Q: How does the starting design, an antibody Fv, sit on its target, a bacterial lipocalin-like domain-containing protein?

The target is: MQAMPHDTPPILGSWTHSFEEDEGELLVYRPTQAFTFPPARRARETLVFGADGELLEKMPGPDDRPRGIPGRWAALGMNRFSLEGGQTVPSSRVIEVVEHTPDLLKIRKANTA

The starting design is: VH: QVQLQESGPGLVKPSETLSLTCTVSGFSIKDNNWHWVRQAPGKGLEWLGVIELDGDIYYNTPFTSRLTISVDTSKNQFSLKLSSVTAADTAVYYCARAGPITITHWGQGTLVTVSS VL: EIVLTQSPDFQSVTPKEKVTITCRASQSVGTFLHWYQQKPDQSPKLLIKHATTLQSGIPSRFSGSGSGTDFTLTINSLEAEDAATYYCQQSLSIPITFGQGTKLEIK

Co-folded model of the target and the binder:
């Protein structure tokens, strides 16, 4: 269930992986439009968290398939969020938000095994 | 309150370019996905394309060679150009706002007629 | 491309009756299926998102069900103002596609 009008989840927005800033197991994301990402040969994941539990996962792909995978997200409490992919990638992941500011999102993946 | 308003010529000659602009208020163009959808008289809805908040653009397959979607962030507007039009392109054209997944807001629509 | 087929194409109905409209997808779309209402000379309006979630401001007589390939829009007690054309739309895959529409008229 989505947050009440005055409870804005900290992860809302479009966040692109800034892997150059990763700290061990902590993955660092920056705002997709506002941040200047260094040139890189490695593709960058973008996570778009919308209202009402909408999620779009983007990774540049080598084929003609759509690059964004629609999904759902839900708050689990204690800065944890579940992420569920589209039907063709039926997996559930949990992320823990370790730090969040308007221009920074640091997360730890809980279900990577 | 979100408002979307289509504008542009209502009559376009065959072989010319149909050009429309959607003016958006209530949302920043940068923070949303923006769609164009059309409806021929008496027919169903046909998705034309989307420009997403990260700048990615996707067009429906029949339109990839004729359709251009663009955005002007300084005016909070996005636009459609459809080249080489024929009578088959006569339709009501809608602009629409979406979050990452769901189209939630539609403009009022503007009829464009392709006729000599 | 994912084709959405609605049934029926047209239905003439009496107020206060229960109306059921179906949408069948050519391949699974999970729950990424949405319903719109379009009254004559108006733009579409979102009714149901993600198969079952009622959009804010939509009367509770509207409900949606289904997942995968088979979806249903239900109007539990039809009102005269519900005369409109109804469309399903999938958002799982680009290109985004709509069903052909179901027109409801009031007897």

A: All structures and binding outcomes here are computed rather than measured. Numbering is sequential along each chain.

The heavy-chain CDR-H3 loop lies against the target's strands. Its Pro100 rests on target Val48, Gly50 and Glu54, while its Ile101 and Thr102 make backbone hydrogen bonds to that glutamate. Heavy-chain Glu52, Asp54 and Asp56 form salt bridges with target Lys58.

Light-chain Phe32 covers target Pro70 and Gly71, light-chain His50 meets target Glu54 and Arg72, and light-chain Lys49 pairs with target Asp52. Each trial edits the best design so far and is compared with it.

Q: Is predicted binding tighter or looser after light-chain F32W?

A: Much looser, so the edit is dropped. Phenylalanine lies against target Pro70 and Gly71, but the tryptophan variant cannot be placed reliably. The larger ring may be hard to accommodate in this design, though there are no dependable contacts to show why.

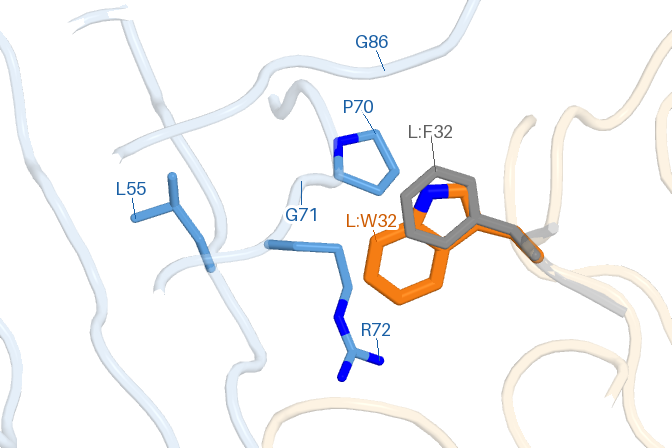
Light-chain F32W is overlaid on the earlier pose near target Pro70, Gly71 and Arg72, with the old side chain gray, the new one orange and target residues blue. Only one of the repeated predictions is pictured each time, with dashes for its possible hydrogen bonds; the text counts only contacts that most of the models share.

Q: Is light-chain S28H expected to increase affinity for the target?

A: No; little change is expected, and serine stays. This CDR-L1 serine hydrogen-bonds to target Gln87, whereas histidine finds no lasting partner, which suggests that the bond contributes little.

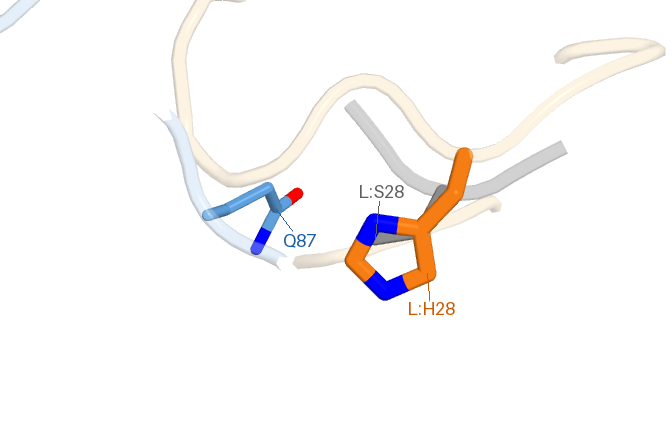
Light-chain S28H is shown with target Gln87.

Q: Assume heavy-chain P100D is introduced. Is binding predicted to drop?

A: Yes, it is predicted to drop sharply, so proline stays. Proline sits against target Val48, Gly50 and Glu54, while the aspartate variant has no trustworthy placement. A negative charge is probably costly to bury between a valine and a glutamate.

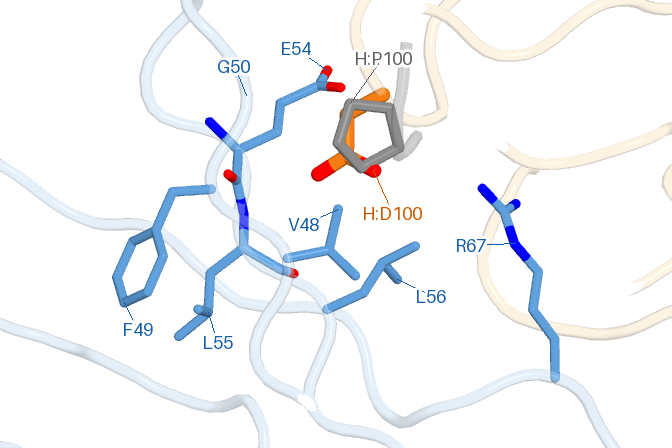
Heavy-chain P100D is shown with target Val48, Gly50, Glu54 and Leu56.

Q: Is modelled binding worse or better with light-chain L92I?

A: Neither; it is about unchanged, and leucine stays. In CDR-L3, leucine touches target Pro70, while isoleucine leans on target Gln87 instead. The different branching seems to trade one contact for another of similar worth.

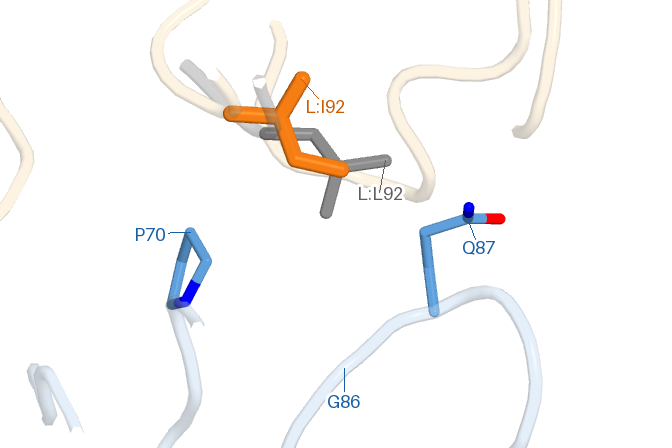
Light-chain L92I is shown with target Pro70 and Gln87.

Q: Tighter or looser binding after heavy-chain K30S, in the prediction?

A: Neither, really, so the edit is left out. Neither lysine nor serine engages the target steadily from this CDR-H1 position. Heavy-chain Leu53 gains contact with target Val48, without evident benefit.

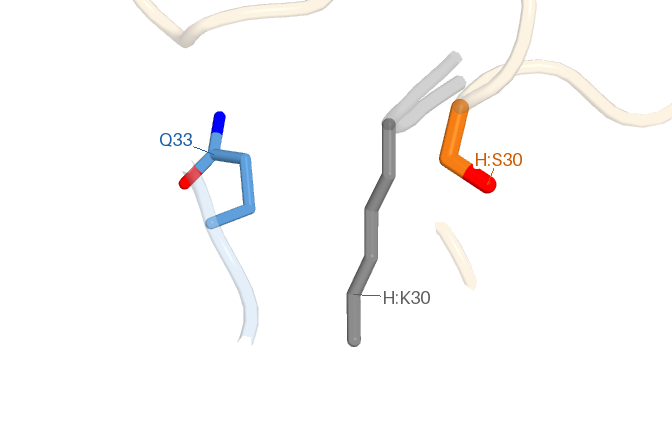
Heavy-chain K30S is shown with target Gln33.

Q: Is heavy-chain Y58I expected to raise affinity?

A: No; about the same affinity is expected, and tyrosine stays. This CDR-H2 tyrosine only grazes target Arg67. Isoleucine sits more firmly against that arginine, but the closer fit apparently adds little.

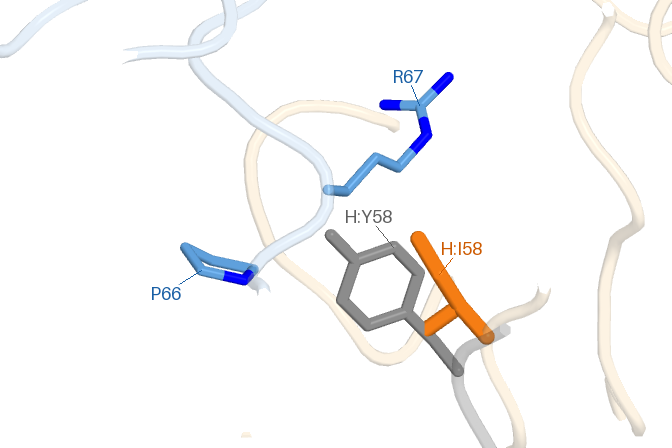
Heavy-chain Y58I is shown with target Pro66 and Arg67.

Q: Suppose heavy-chain D56Q is made. Is binding predicted to fall?

A: Yes, it is predicted to fall, so aspartate stays. Its salt bridge from CDR-H2 to target Lys58 disappears, and glutamine merely brushes target Arg65. The negative charge seems to matter even with other binder carboxylates around that lysine.

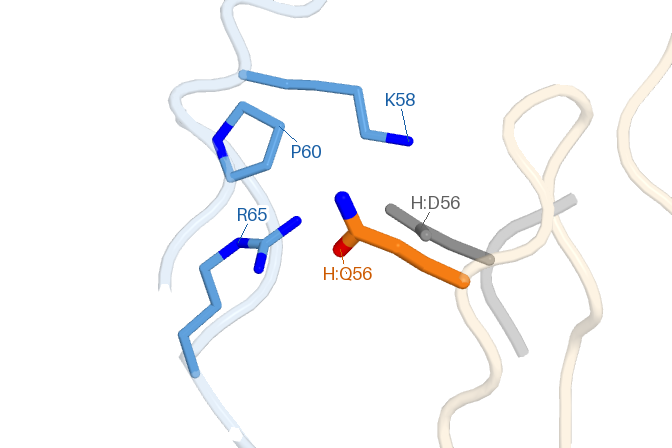
Heavy-chain D56Q is shown with target Lys58 and Arg65.

Q: Is predicted binding worse or better with light-chain S93W?

A: Neither, and serine stays. This CDR-L3 position has no stable hold on the target with either side chain, so the added bulk seems unused. Elsewhere, heavy-chain Leu53 gains contact with target Val48, while light-chain Lys49 loses its close fit against target Asp52.

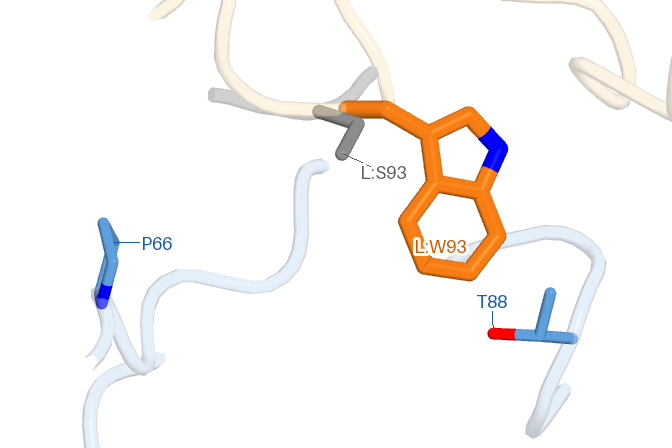
Light-chain S93W is shown with target Pro66 and Thr88.

Q: Is computed binding tighter or looser after heavy-chain P100L?

A: Much tighter, and this becomes the best design so far. Leucine keeps proline's contacts with target Val48, Gly50 and Glu54 and also reaches target Leu55 and Leu56. The longer aliphatic side chain probably buries more of this hydrophobic patch.

That apparently outweighs the packing lost between heavy-chain Asp54 and target Lys58, light-chain Lys49 and target Asp52, and light-chain His50 and target Glu54.

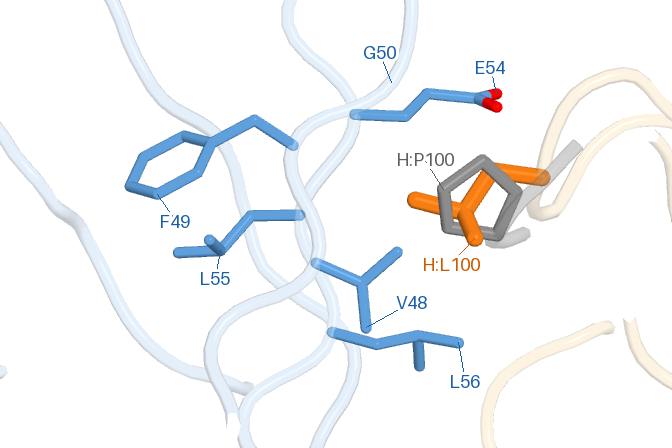
Heavy-chain P100L is shown with target Val48, Gly50, Glu54, Leu55 and Leu56.

Q: With heavy-chain Leu100 carried forward, is light-chain T31D expected to increase affinity?

A: No; no real change is expected, and threonine stays. Its hydrogen bond from CDR-L1 to target Arg72 becomes a salt bridge with aspartate. The cost of stripping water from the charges may cancel their attraction.

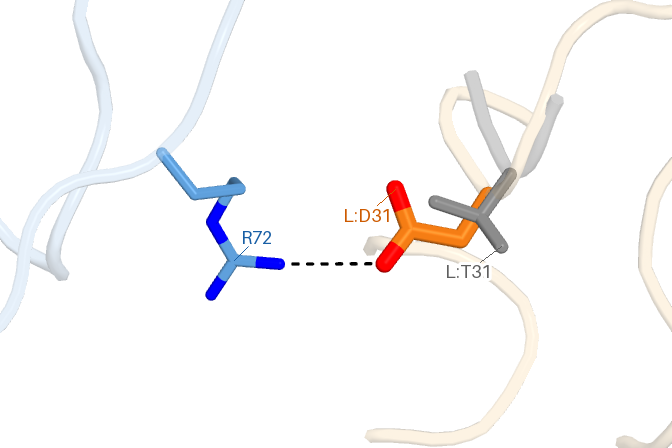
Light-chain T31D is shown with target Arg72.

Q: If light-chain G30Q is introduced, is binding predicted to drop?

A: No, it is predicted to stay level, and glycine remains. Its faint contact from CDR-L1 with target Gln87 is gone with glutamine, and heavy-chain Tyr58 comes away from target Pro66. Neither contact seems important.

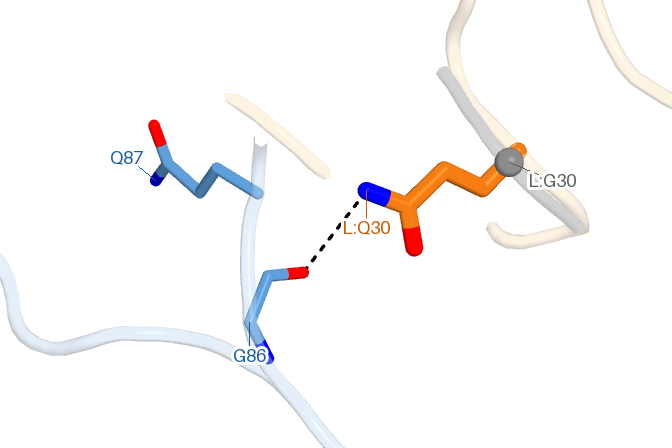
Light-chain G30Q is shown with target Gly86 and Gln87.

Q: Is modelled binding worse or better with light-chain S28H, now alongside heavy-chain Leu100?

A: Neither; it is again about unchanged, so serine stays. Histidine replaces the hydrogen bond to target Gln87 with a glancing touch. Light-chain His50 also loses a hydrogen bond to target Arg72, at no apparent cost.

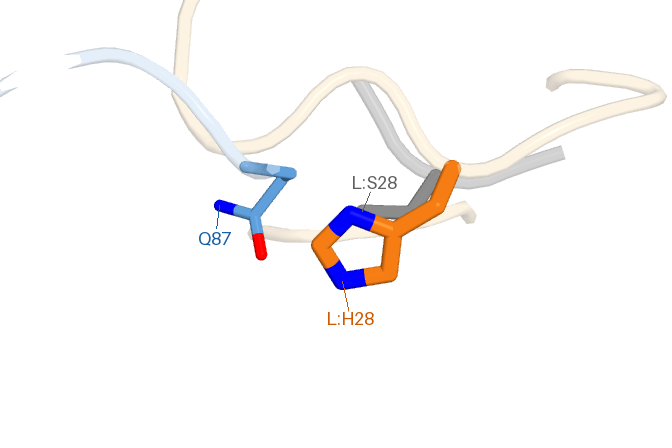
Light-chain S28H is shown beside target Gln87.

Q: Tighter or looser predicted binding after light-chain V29T?

A: Neither, really, and valine stays. It just skims target Gln87 from CDR-L1, while threonine makes no persistent contact. Light-chain Phe32 settles against target Arg72, and light-chain His50 against target Glu54. However, that histidine's hydrogen bond to target Arg72 goes, as does the contact of heavy-chain Tyr58 with target Pro66. These shifts may offset each other.

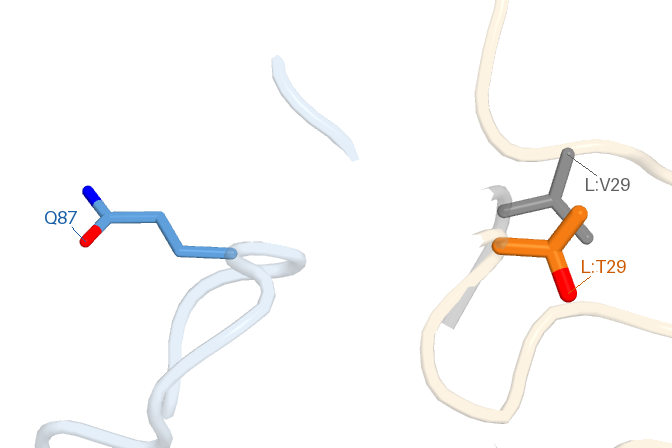
Light-chain V29T is shown with target Gln87.

Q: Is heavy-chain Y58E expected to improve affinity?

A: No; similar affinity is expected, and tyrosine stays. In this design its ring lies against target Pro66 and Arg67, whereas glutamate forms a salt bridge with target Arg65. The exchange looks roughly even.

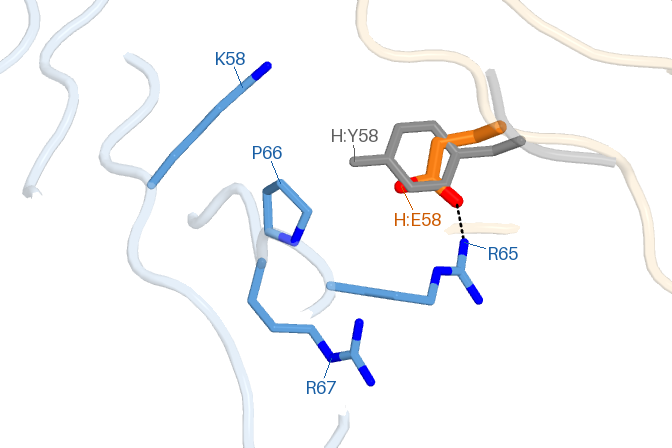
Heavy-chain Y58E is shown with target Arg65, Pro66 and Arg67.

Q: Assume heavy-chain L100Y is made. Is binding predicted to weaken?

A: Yes, it is predicted to weaken greatly, so leucine stays. Leucine nestles among target Val48, Gly50, Glu54, Leu55 and Leu56, but the tyrosine variant yields no reliable bound arrangement. A rigid ring with a polar tip may be too much for that space.

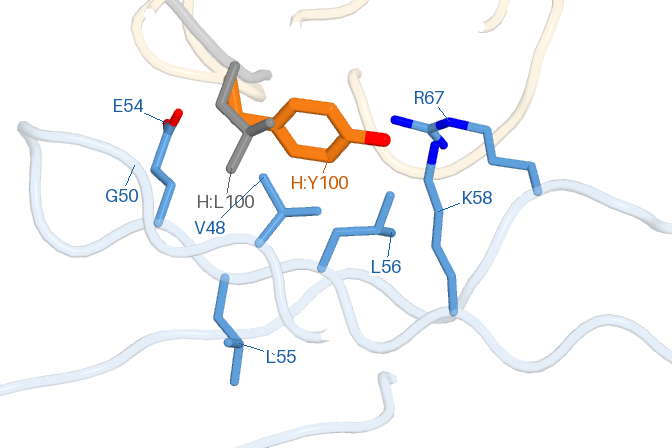
Heavy-chain L100Y is shown with target Val48, Glu54, Leu55 and Leu56.

Q: Is computed binding worse or better with heavy-chain T102I?

A: Worse, so threonine stays. Both residues make the backbone hydrogen bond to target Glu54, but isoleucine has no hydroxyl for the side-chain bond. Light-chain His50 also loses its hydrogen bond to that glutamate, light-chain Lys49 its salt bridge with target Asp52, and heavy-chain Tyr58 its contact with target Pro66.

A new backbone hydrogen bond from heavy-chain Leu100 to target Glu54 seems not to compensate. The hydroxyl probably supports a wider polar network.

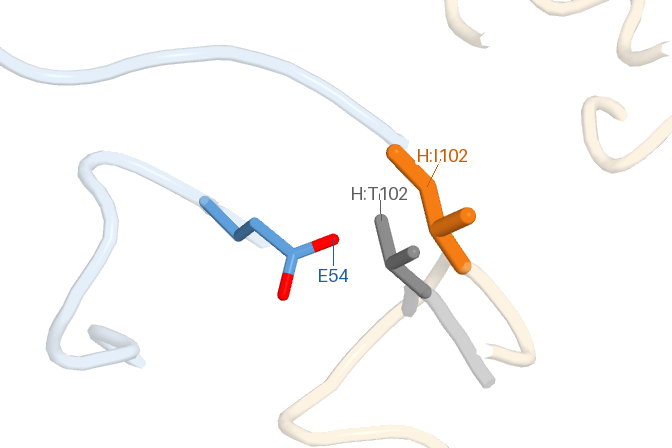
Heavy-chain T102I is shown with target Glu54.

Q: Is predicted binding tighter or looser after light-chain F32W, now alongside heavy-chain Leu100?

A: Tighter, and this becomes the best design so far. Tryptophan keeps phenylalanine's contacts with target Pro70 and Gly71 and extends to target Glu54 and Arg72, so its broader ring plausibly buries more surface. Light-chain His50 regains its close fit against target Glu54 but loses its hydrogen bond to target Arg72.

The same edit is predicted to do far worse in the starting design, which differs only at heavy-chain position 100. Perhaps leucine there anchors the interface in a way that accommodates the larger ring.

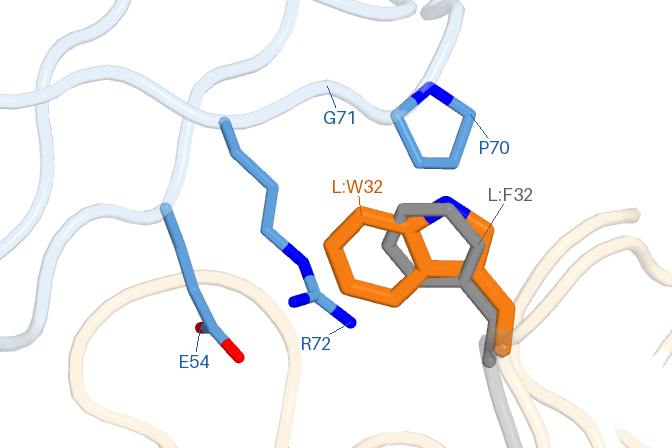
Light-chain F32W is shown with target Glu54, Pro70, Gly71 and Arg72.

Q: With that tryptophan carried forward, is light-chain W32I expected to increase affinity?

A: No; a decrease is expected, so tryptophan stays. Isoleucine holds on to target Pro70 but gives up target Glu54, Gly71 and Arg72, and the binder shifts position. A small branched side chain probably cannot span the surface that the flat ring covers.

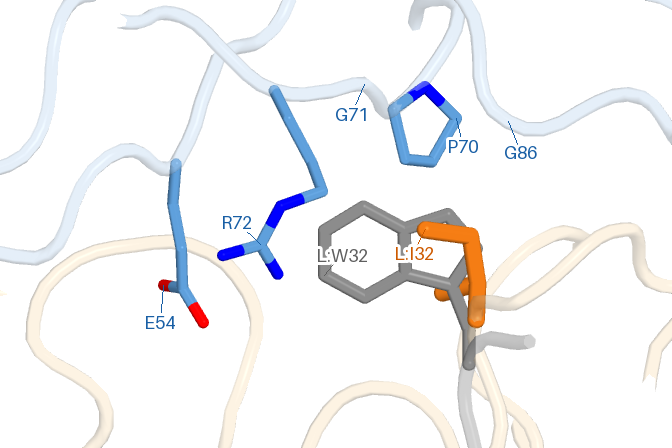
Light-chain W32I is shown with target Glu54, Pro70, Gly71 and Arg72.

Q: Which design ranks best overall?

A: The one with heavy-chain P100L + light-chain F32W. It is predicted to bind far better than the starting design, and its interface is modelled with confidence.

Its sequence is: VH: QVQLQESGPGLVKPSETLSLTCTVSGFSIKDNNWHWVRQAPGKGLEWLGVIELDGDIYYNTPFTSRLTISVDTSKNQFSLKLSSVTAADTAVYYCARAGLITITHWGQGTLVTVSS VL: EIVLTQSPDFQSVTPKEKVTITCRASQSVGTWLHWYQQKPDQSPKLLIKHATTLQSGIPSRFSGSGSGTDFTLTINSLEAEDAATYYCQQSLSIPITFGQGTKLEIK

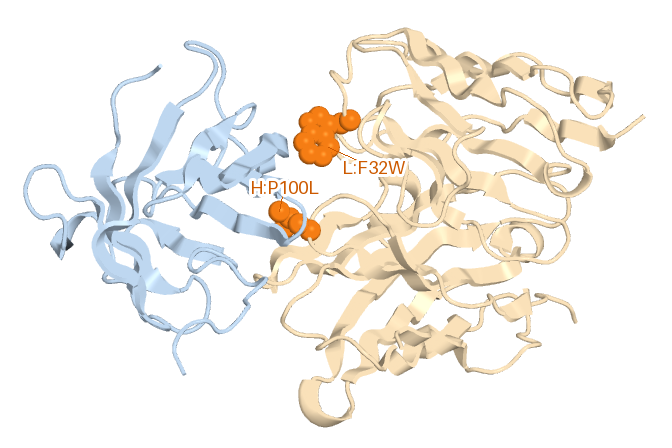
The whole final complex is shown with the target pale blue, the binder pale orange and the side chains of heavy-chain P100L + light-chain F32W as orange spheres.

Q: What does this target want from a binder?

A: The predictions favor a medium-sized aliphatic side chain, leucine, at heavy-chain position 100, against the patch around target Val48, Leu55 and Leu56. With that in place, they favor a broad aromatic ring, tryptophan, at light-chain position 32, across target Pro70, Gly71 and Arg72.

They also favor keeping partners for the target's charges. Target Glu54 takes hydrogen bonds from the heavy-chain backbone at Ile101 and Thr102, from that threonine's hydroxyl and from light-chain His50. Target Lys58 pairs with heavy-chain Glu52, Asp54 and Asp56, though only the last is tested by an edit. The edits at light-chain positions 28 to 31, 92 and 93 and heavy-chain positions 30 and 58 make little predicted difference, even when they add a salt bridge.

The predictions argue against aspartate or tyrosine at heavy-chain position 100, and against removing the charge of heavy-chain Asp56 or the hydroxyl of heavy-chain Thr102. At light-chain position 32, they disfavor trading the ring for isoleucine, or using tryptophan while heavy-chain position 100 is still proline.